# Reshaping a minibinder against a Corynebacterium AbfB domain-containing protein

The target is an AbfB domain-containing protein from Corynebacterium, possibly just one domain of it. Its binding site combines a hydrophobic helical patch with surrounding loops and several basic side chains. The binder is a helical miniprotein of 77 residues.

Target sequence: MTAPLFPGLTISKRYTTLKDATGKILRLSWSGVELSSIDRNSGFNDRLDASFKVVPARDGSQCLSLEAAAYSGVYLTMQSNGSVSVQSNPNAKGATWCPASVAEIPTGTRLASALNQNRVLTASGTQKIATTTSRTSESVWFIDQGLALPGK

Starting binder: PSPEARRALRAIAARLELTSPQAHALKFLIDLYLEDGPEVFDEVEEGLDEVEAGDPSDNVRRLAREVRDVVRADAAQ

The predicted pose of the binder on its target:
Amino acid sequence: MTAPLFPGLTISKRYTTLKDATGKILRLSWSGVELSSIDRNSGFNDRLDASFKVVPARDGSQCLSLEAAAYSGVYLTMQSNGSVSVQSNPNAKGATWCPASVAEIPTGTRLASALNQNRVLTASGTQKIATTTSRTSESVWFIDQGLALPGK
Amino acid sequence: PSPEARRALRAIAARLELTSPQAHALKFLIDLYLEDGPEVFDEVEEGLDEVEAGDPSDNVRRLAREVRDVVRADAAQ
């Protein structure tokens, strides 16, 4: 197994955030997941909701899974219908994401679902998280240090 | 962390009812220290301050104090 090409998406004990092209952050919500504006000044629980640990892929592949910081054992998951949720006992491939480089945007990455590699994680409108077969700017994610910890 | 600190933190976690945002935040800090030990002491201390600032229930406040005592004792060694 070779190390991933995306430093913020390496398996580690550290937490990370996923920013879209407009600077909004993928976070847990009452409805599952959504985009919102969160930064260091947001409350601790909002920062936890915005933080994920990169862990070994649930399907056993060399891809990765994203475990929610706020709820141990809960994973960002594409469901069989293509929608995105967080689940405590997910389909292994649905909870597995495979990073893909973006040649024209080298600081960004796309995340293809292991359940259907034609589909990538995408922002949809101003608040929604979805998957798409299109490779547009909305499906490019910028990985940053997680907001869960209060320090610098 | 030391075996004693691990045992104490696990006992605290077993008594923690995950019924509020502050309880989930405390659980996160317990798990963080169990995984990383004294090197995250400063981060855990700051997180405990934020849990207290969130006006937690009496049970969460009490358990957070116990966590603080355990990590302080462990990090001092």
């Amino acid at each position: 197994m070779t190390a991933p090409l995306f430093p913020g998406l390496t398996i580690s004990k550290r937490y990370t955030t996923l920013k879209d092209a407009t600077g909004k952050i993928l976070r847990l919500s009452w409805s599952g997941v959504e985009l919102s504006s969160i930064d260091r000044n947001s409350g601790f629980n909002d920062r936890l909701d915005a933080s994920f640990k990169v862990v070994p892929a649930r399907d056993g592949s060399q891809c990765l899974s994203l475990e929610a910081a706020a709820y141990s054992g809960v994973y960002l998951t594409m469901q069989s219908n293509g929608s995105v949720s967080v689940q405590s006992n997910p389909n292994a491939k649905g909870a597995t994401w495979c990073p893909a480089s973006v040649a024209e945007i080298p600081t960004g990455t796309r995340l293809a679902s292991a359940l259907n590699q034609n589909r990538v994680l995408t922002a949809s409108g101003t608040q929604k998280i979805a998957t798409t077969t299109s490779r547009t700017s909305e499906s490019v994610w910028f990985i940053d240090q997680g907001l869960a910890l209060p320090g610098k | 962390p030391s075996p004693e600190a691990r045992r104490a933190l696990r006992a605290i976690a077993a008594r923690l009812e995950l019924t509020s945002p502050q309880a989930h935040a405390l659980k996160f800090l317990i798990d963080l220290y169990l995984e990383d030990g004294p090197e995250v002491f400063d981060e855990v201390e700051e997180g405990l301050d934020e849990v207290e600032a969130g006006d937690p229930s009496d049970n969460v406040r009490r358990l957070a104090r116990e966590v603080r005592d355990v990590v302080r004792a462990d990090a001092a060694q």

All structures and outcomes here are computed, with no experimental confirmation. Target residues are always labelled as such; the rest belong to the binder.

At the start, helix 2 supplies most of the interface. F28 nestles among target Y15, F44, L48, A69 and A148, while A25 and L29 lean on target F44 and H24 meets target Y71. E35 and D36 pair with target K53 and K13, respectively. From helix 4, E50 and V51 also reach target F44, and E50 forms a salt bridge with target R47.

## Round 1: Q22→N, A25→R, L32→T, G47→M

For Q22→N, A25→R, L32→T and G47→M, the predicted verdict is a large loss. A25 sits against target F44, and G47 grazes the same residue. Two long side chains may crowd that spot, but the variant cannot be placed reliably, so this remains a guess. The starting design is still the current lead.

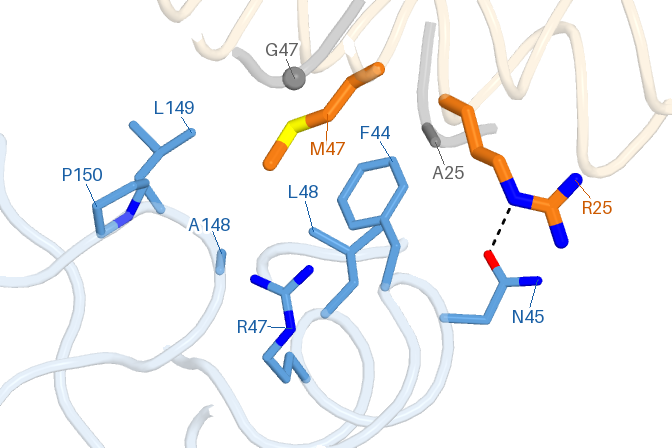
A25→R and G47→M near target F44, L48 and P150, with old side chains gray, new ones orange and target residues blue. Only one of the repeated predictions is pictured each time, with dashes for its possible hydrogen bonds; the description keeps to bonds found in a majority of the models.

## Round 2: Q22→N, L32→T, D42→E, G47→A

Here the variant is Q22→N, L32→T, D42→E and G47→A, and its predicted binding is far stronger than the current lead's. Glancing contacts become firm ones: N22 hydrogen-bonds to target N45, T32 rests on target L149, and A47 meets target F44. E42 makes no lasting contact, while E50 gains one with target G43.

Alanine adds a methyl group and favors a helix more than glycine does, so it plausibly helps twice, though no substitution can be credited alone. All four are carried forward. Since N22 and T32 are tolerated here, suspicion for round 1 falls on R25 and M47.

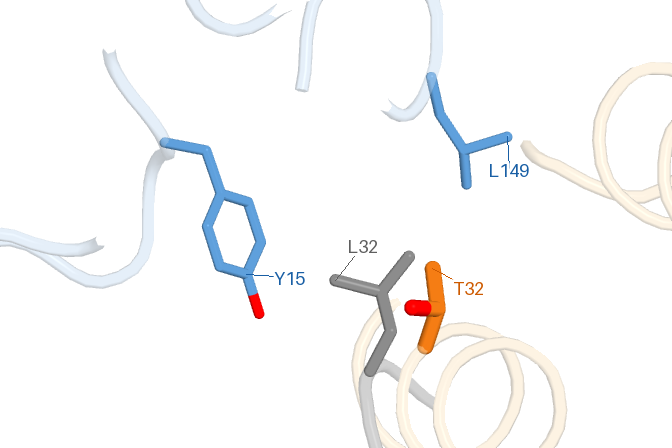
L32→T beside target Y15 and L149.

## Round 3: A47→F, D58→P, A64→V

Grafting A47→F, D58→P and A64→V onto the current lead improves its predicted grip. Position 47 still touches target F44, now ring to ring. The binder shifts, bringing V40 onto target L149 and giving E43 a salt bridge to target R40 and a backbone hydrogen bond with target R47. In exchange, T32 loosens from target L149, and E50 gives up contacts with target G43 and F44.

Positions 58 and 64 make no steady contact, so the larger hydrophobic surface of F47 is the likeliest cause, although effects on helix 5 cannot be excluded. All three substitutions join the current lead.

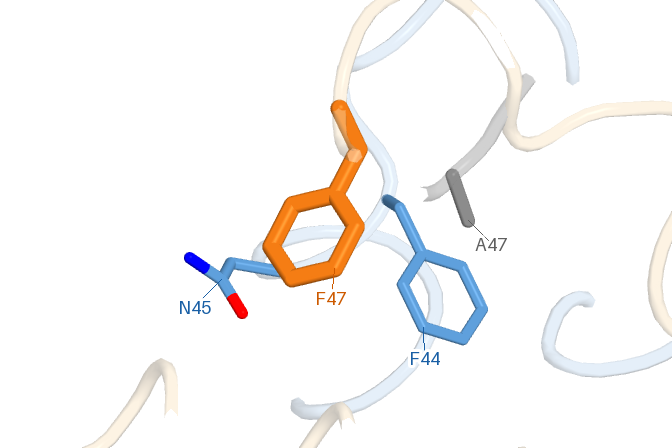
A47→F near target F44 and N45, with the old binder laid onto the new pose.

## Round 4: A11→S, E45→V, F47→H, P56→K

The variant with A11→S, E45→V, F47→H and P56→K is a weaker predicted binder than the current lead. Of these positions, only 47 touches the target. Histidine stays on target F44, reaches target L149 and hydrogen-bonds to target R47, but the pose moves. Despite new contacts from D36, E50 and V51, those just gained by V40 and E43 disappear. A polar ring may favor a poorer arrangement, even with its extra hydrogen bond.

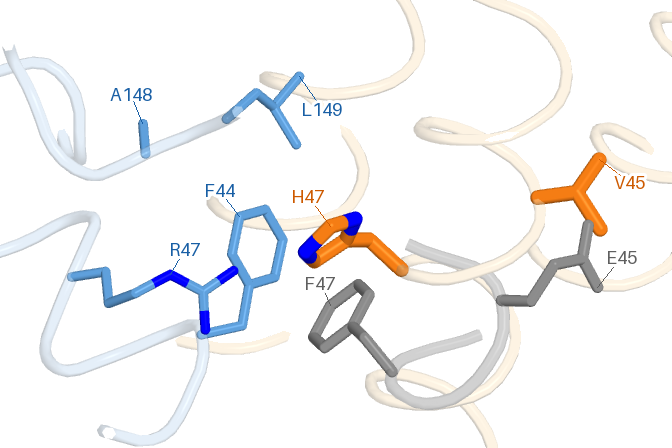
F47→H and E45→V with target F44, R47 and L149, the old binder laid onto the new pose.

## Round 5: A25→R, E42→D, F47→A, D55→S

Taken together, A25→R, E42→D, F47→A and D55→S are a predicted setback. R25 spreads from target F44 onto target N45 and L48, so arginine can fit, at least alongside a small A47. However, the shorter D42 loses the contact E42 now makes with target P150, and the binder shifts, breaking N22's hydrogen bond and V40's packing. Those losses and the missing ring at 47 probably outweigh new contacts such as D36's salt bridge to target K152.

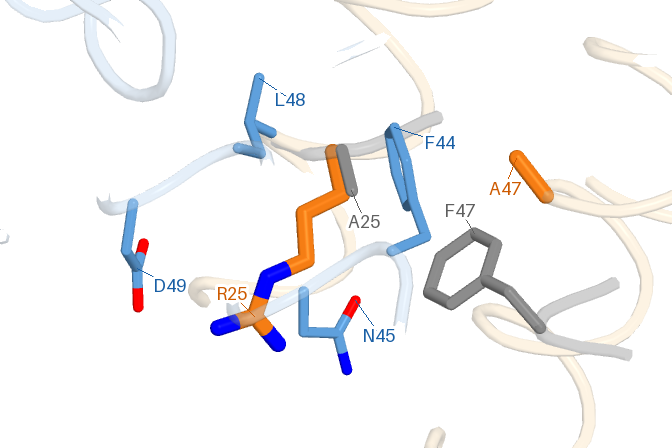
A25→R and F47→A near target F44, N45 and L48.

## Round 6: E35→D, V40→I, E42→P, V44→I

The computed verdict on E35→D, V40→I, E42→P and V44→I is a heavy loss. In the current lead, E35 pairs with target K13, while V40, E42 and V44 lie against target L149, P150 and F44, respectively. All these contacts vanish, and I44 merely brushes target L149. Three of the substitutions are conservative, suggesting that exact reach and shape matter, though proline may also distort helix 3.

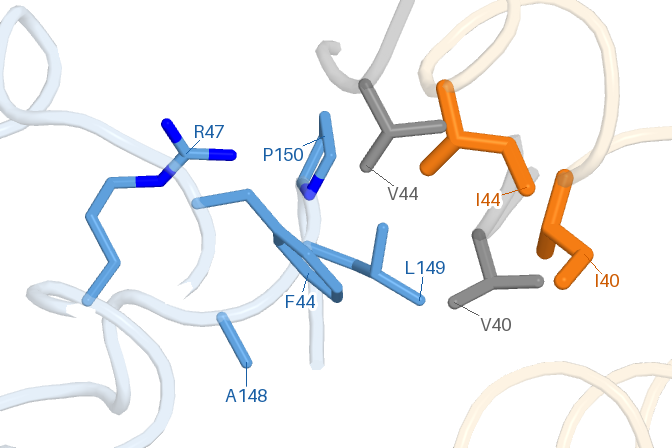
V44→I and V40→I near target F44, L149 and P150.

## Round 7: P21→N, L29→Q, E39→D, E43→Q

With P21→N, L29→Q, E39→D and E43→Q, modelled binding is far weaker than the current lead's, and no dependable pose emerges. P21 and E39 are marginal contacts, which makes the other two substitutions the better suspects. Q29 puts a polar amide where leucine covers target F44, and Q43 removes the charge that pairs with target R40.

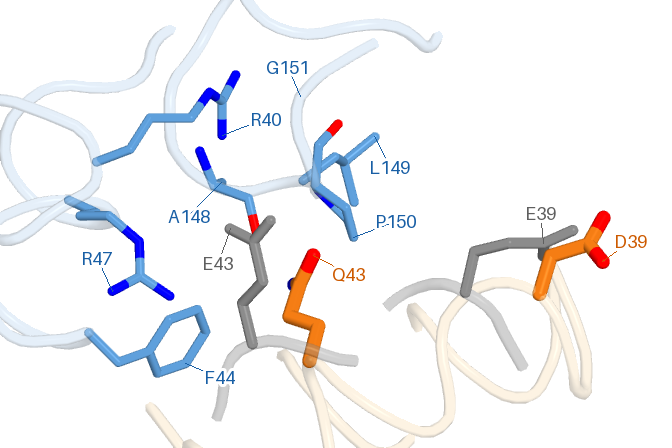
E43→Q and E39→D overlaid on the earlier pose, near target R40, R47 and P150.

## Round 8: P1→M, H24→F, T32→F, F47→G

Introducing P1→M, H24→F, T32→F and F47→G greatly loosens the predicted grip, leaving the binder's placement uncertain. Glycine takes away the ring that meets target F44 and may destabilize helix 4. New rings at position 24, by target Y71, and position 32, by target L149, do not compensate and could do harm themselves.

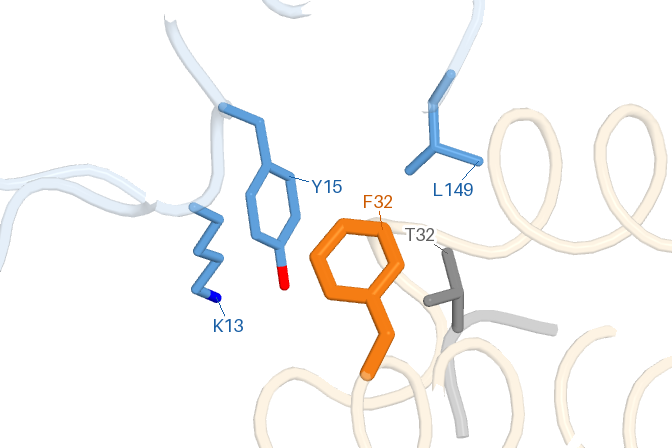
T32→F near target K13, Y15 and L149.

## Round 9: F28→Y, L29→H, E39→P, V44→P

The F28→Y, L29→H, E39→P and V44→P variant is expected to bind far more weakly than the current lead. It has no convincing pose, so only the old contacts offer clues. F28, L29 and V44 all touch target F44, and polar groups at 28 and 29 would be costly to bury there. The prolines may also bend helix 3 and the following loop.

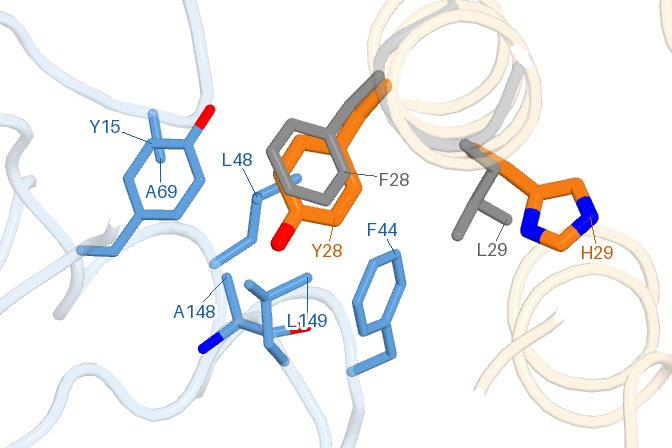
F28→Y and L29→H overlaid on the earlier pose, among target Y15, F44 and L48.

## Round 10: H24→Y, V40→I, E42→L, V44→M

In sum, H24→Y, V40→I, E42→L and V44→M are a large predicted setback. The packing looks reasonable: Y24 keeps target Y71, M44 keeps target F44, and I40 touches target P150 as well as target L149. Yet L42 leaves target P150, and E43 loses its links to target R40 and R47. Bulkier neighbors may displace E43, a cost that added hydrophobic surface apparently fails to repay.

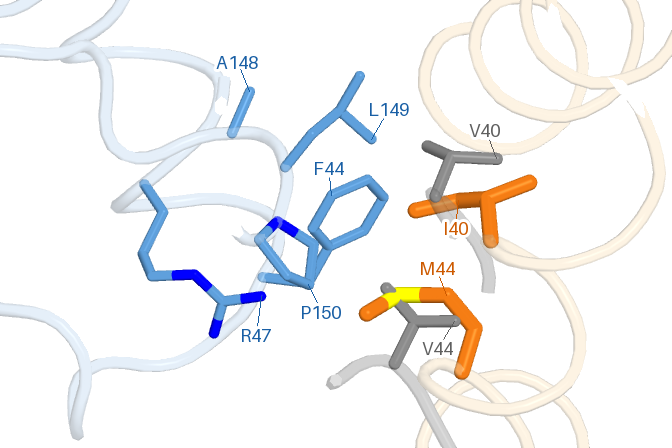
V40→I and V44→M near target F44, R47, L149 and P150.

## Round 11: N22→D, L29→E, E35→S

For N22→D, L29→E and E35→S, the prediction is a steep loss, with no trustworthy complex to inspect. E29 would press a charge against target F44, and S35 cannot keep the salt bridge to target K13. D22 also lacks the amide donor that N22 may use with target N45. Any of these could contribute.

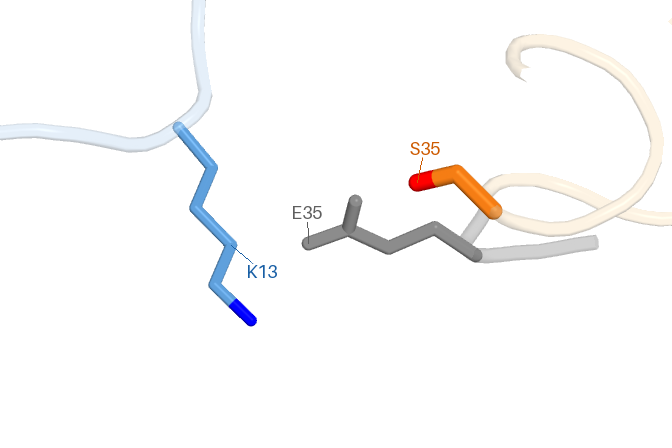
E35→S overlaid on the earlier pose, beside target K13.

## Round 12: N22→D, E42→Y, E43→Y

This round assesses N22→D, E42→Y and E43→Y, and computed binding falls far below the current lead's. The new contacts are unresolved. Both glutamates lie on target P150, and although tyrosine can stack on proline, it cannot replace E43's salt bridge to target R40. The hydrogen bond to target N45 is again at risk.

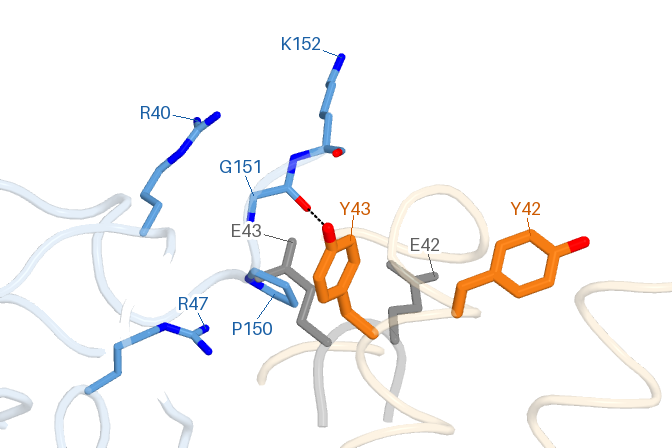
E43→Y and E42→Y near target R40, R47 and P150.

## Round 13: E35→K, E42→A, F47→A

Putting E35→K, E42→A and F47→A into the current lead sharply weakens its modelled hold. K35 only skims target K13, as expected when a salt bridge becomes a pair of like charges, and A42 loses target P150. A47 still touches target F44, joined by E50 and V51 as the binder shifts, but V40's packing and E43's polar links are gone. This partial reversal of round 3 suggests that F47 helps set the pose.

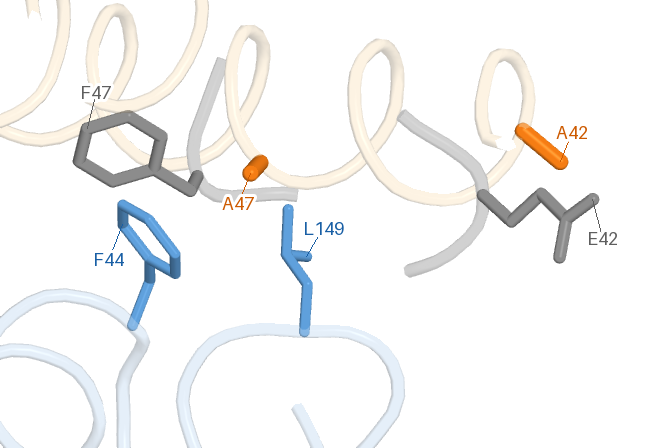
F47→A and E42→A with target F44 and L149, the old binder laid onto the new pose.

## Round 14: E17→G, H24→D, F47→G, V64→A

The variant carrying E17→G, H24→D, F47→G and V64→A is a much weaker predicted binder, without a well-defined pose. It removes the rings that meet target Y71 and F44, which probably explains much of the drop. Positions 17 and 64 lie outside the interface, so any effect of theirs is presumably on the fold.

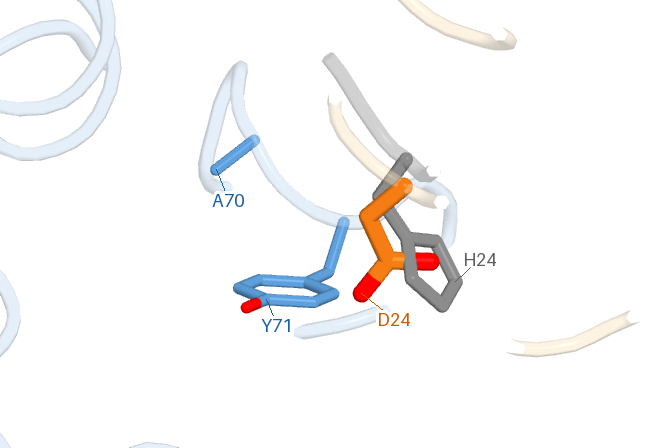
H24→D overlaid on the earlier pose, near target A70 and Y71.

## Round 15: T32→Y, D36→E, F47→N

Together, T32→Y, D36→E and F47→N amount to a major computed setback, and the binding mode is unclear. Asparagine is a small, polar replacement for the ring against target F44. Tyrosine may also be too large where T32 grazes target L149, whereas D36 has no stable contact to lose.

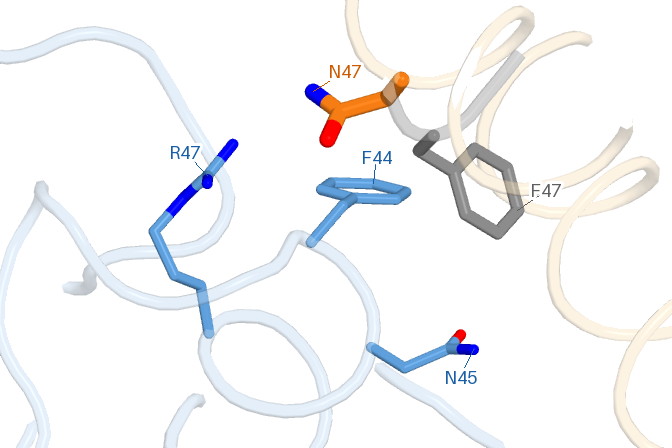
F47→N overlaid on the earlier pose, near target F44, N45 and R47.

## Round 16: F28→Y, E39→K, E43→D

The verdict on F28→Y, E39→K and E43→D is a large predicted loss. With no reliable pose, the reasons are inferred. Tyrosine again adds a hydroxyl to the largely nonpolar pocket around F28, D43 may be too short for target R40, and K39 brings positive charge toward an already basic site.

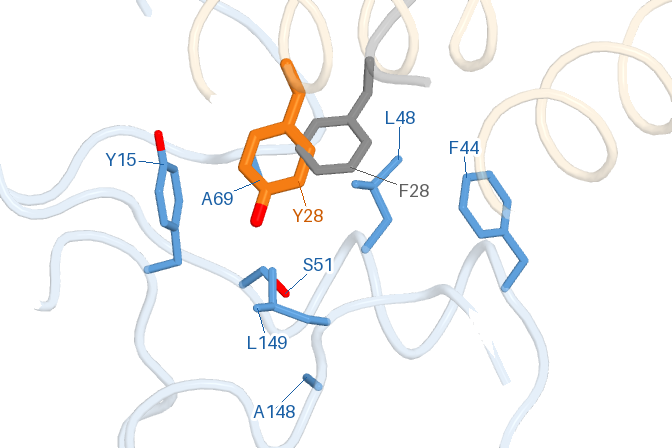
F28→Y among target Y15, F44, L48, A69 and A148.

## Round 17: N22→H, V44→W, F47→Y

Next come N22→H, V44→W and F47→Y, for which expected binding is far weaker than the current lead's. The variant finds no clear position on the target. V44 and F47 share target F44, so enlarging both may overfill the space, while histidine may not reproduce N22's hydrogen bond to target N45.

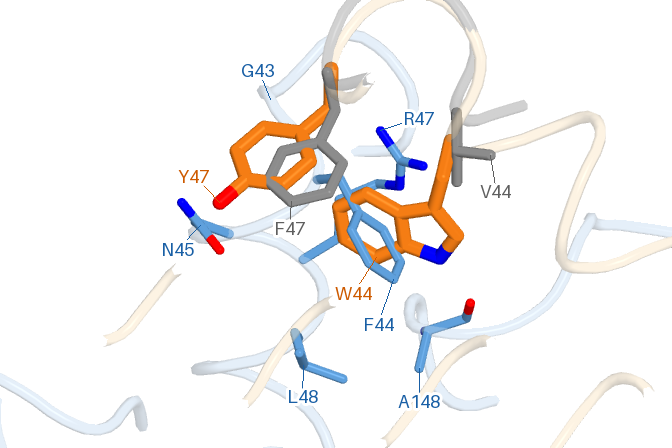
V44→W and F47→Y overlaid on the earlier pose, around target F44, N45 and R47.

## Round 18: N22→R, A25→R, E35→R

Grafting N22→R, A25→R and E35→R onto the current lead severely loosens its predicted grip, and no credible pose remains. R35 would face its former partner, target K13, with a like charge, while R22 and R25 add bulk by target N45 and F44. Since R25 is accommodated in round 5, crowding at that position is unlikely to be the whole explanation.

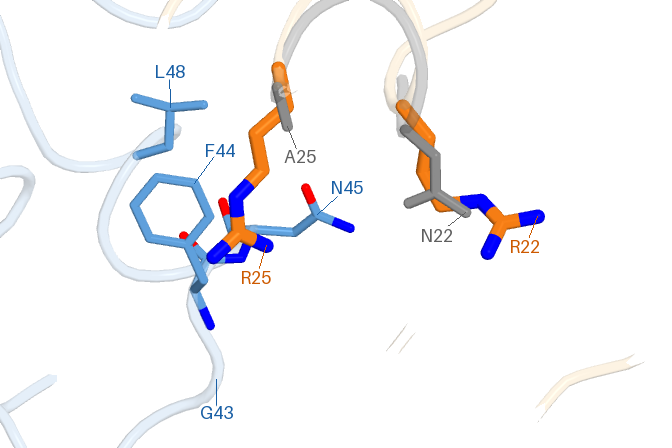
N22→R and A25→R overlaid on the earlier pose, near target F44, N45 and L48.

## What this target wants from a binder

The best design is that of round 3, predicted to bind far better than the start. It carries Q22→N, L32→T, D42→E, G47→F (by way of alanine), D58→P and A64→V, and its interface is modelled with confidence.

Final binder: PSPEARRALRAIAARLELTSPNAHALKFLIDTYLEDGPEVFEEVEEFLDEVEAGDPSPNVRRLVREVRDVVRADAAQ

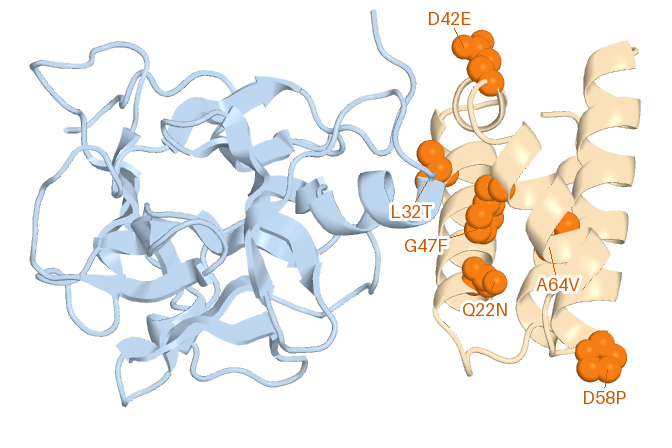
The final complex, with the target pale blue, the binder pale orange and side chains that differ from the start as orange spheres.

The predictions favor a closely fitted hydrophobic collar around target F44: a small A25, aliphatic L29 and V44, and phenylalanines at 28 and 47, with F28 also filling the neighboring pocket. At the edges, they favor H24 against target Y71, V40 against target L149 and E42 against target P150. The preferred polar partners are asparagine at 22 for target N45, glutamate at 35 for target K13, and glutamate at 43 for target R40 and R47.

They disfavor variants that put polar groups or extra bulk into the collar, strip the ring from position 47, place proline in helix 3, or shorten, neutralize or reverse those glutamates. Because every round changes several residues at once, these preferences are firmer as an overall pattern than at any single position.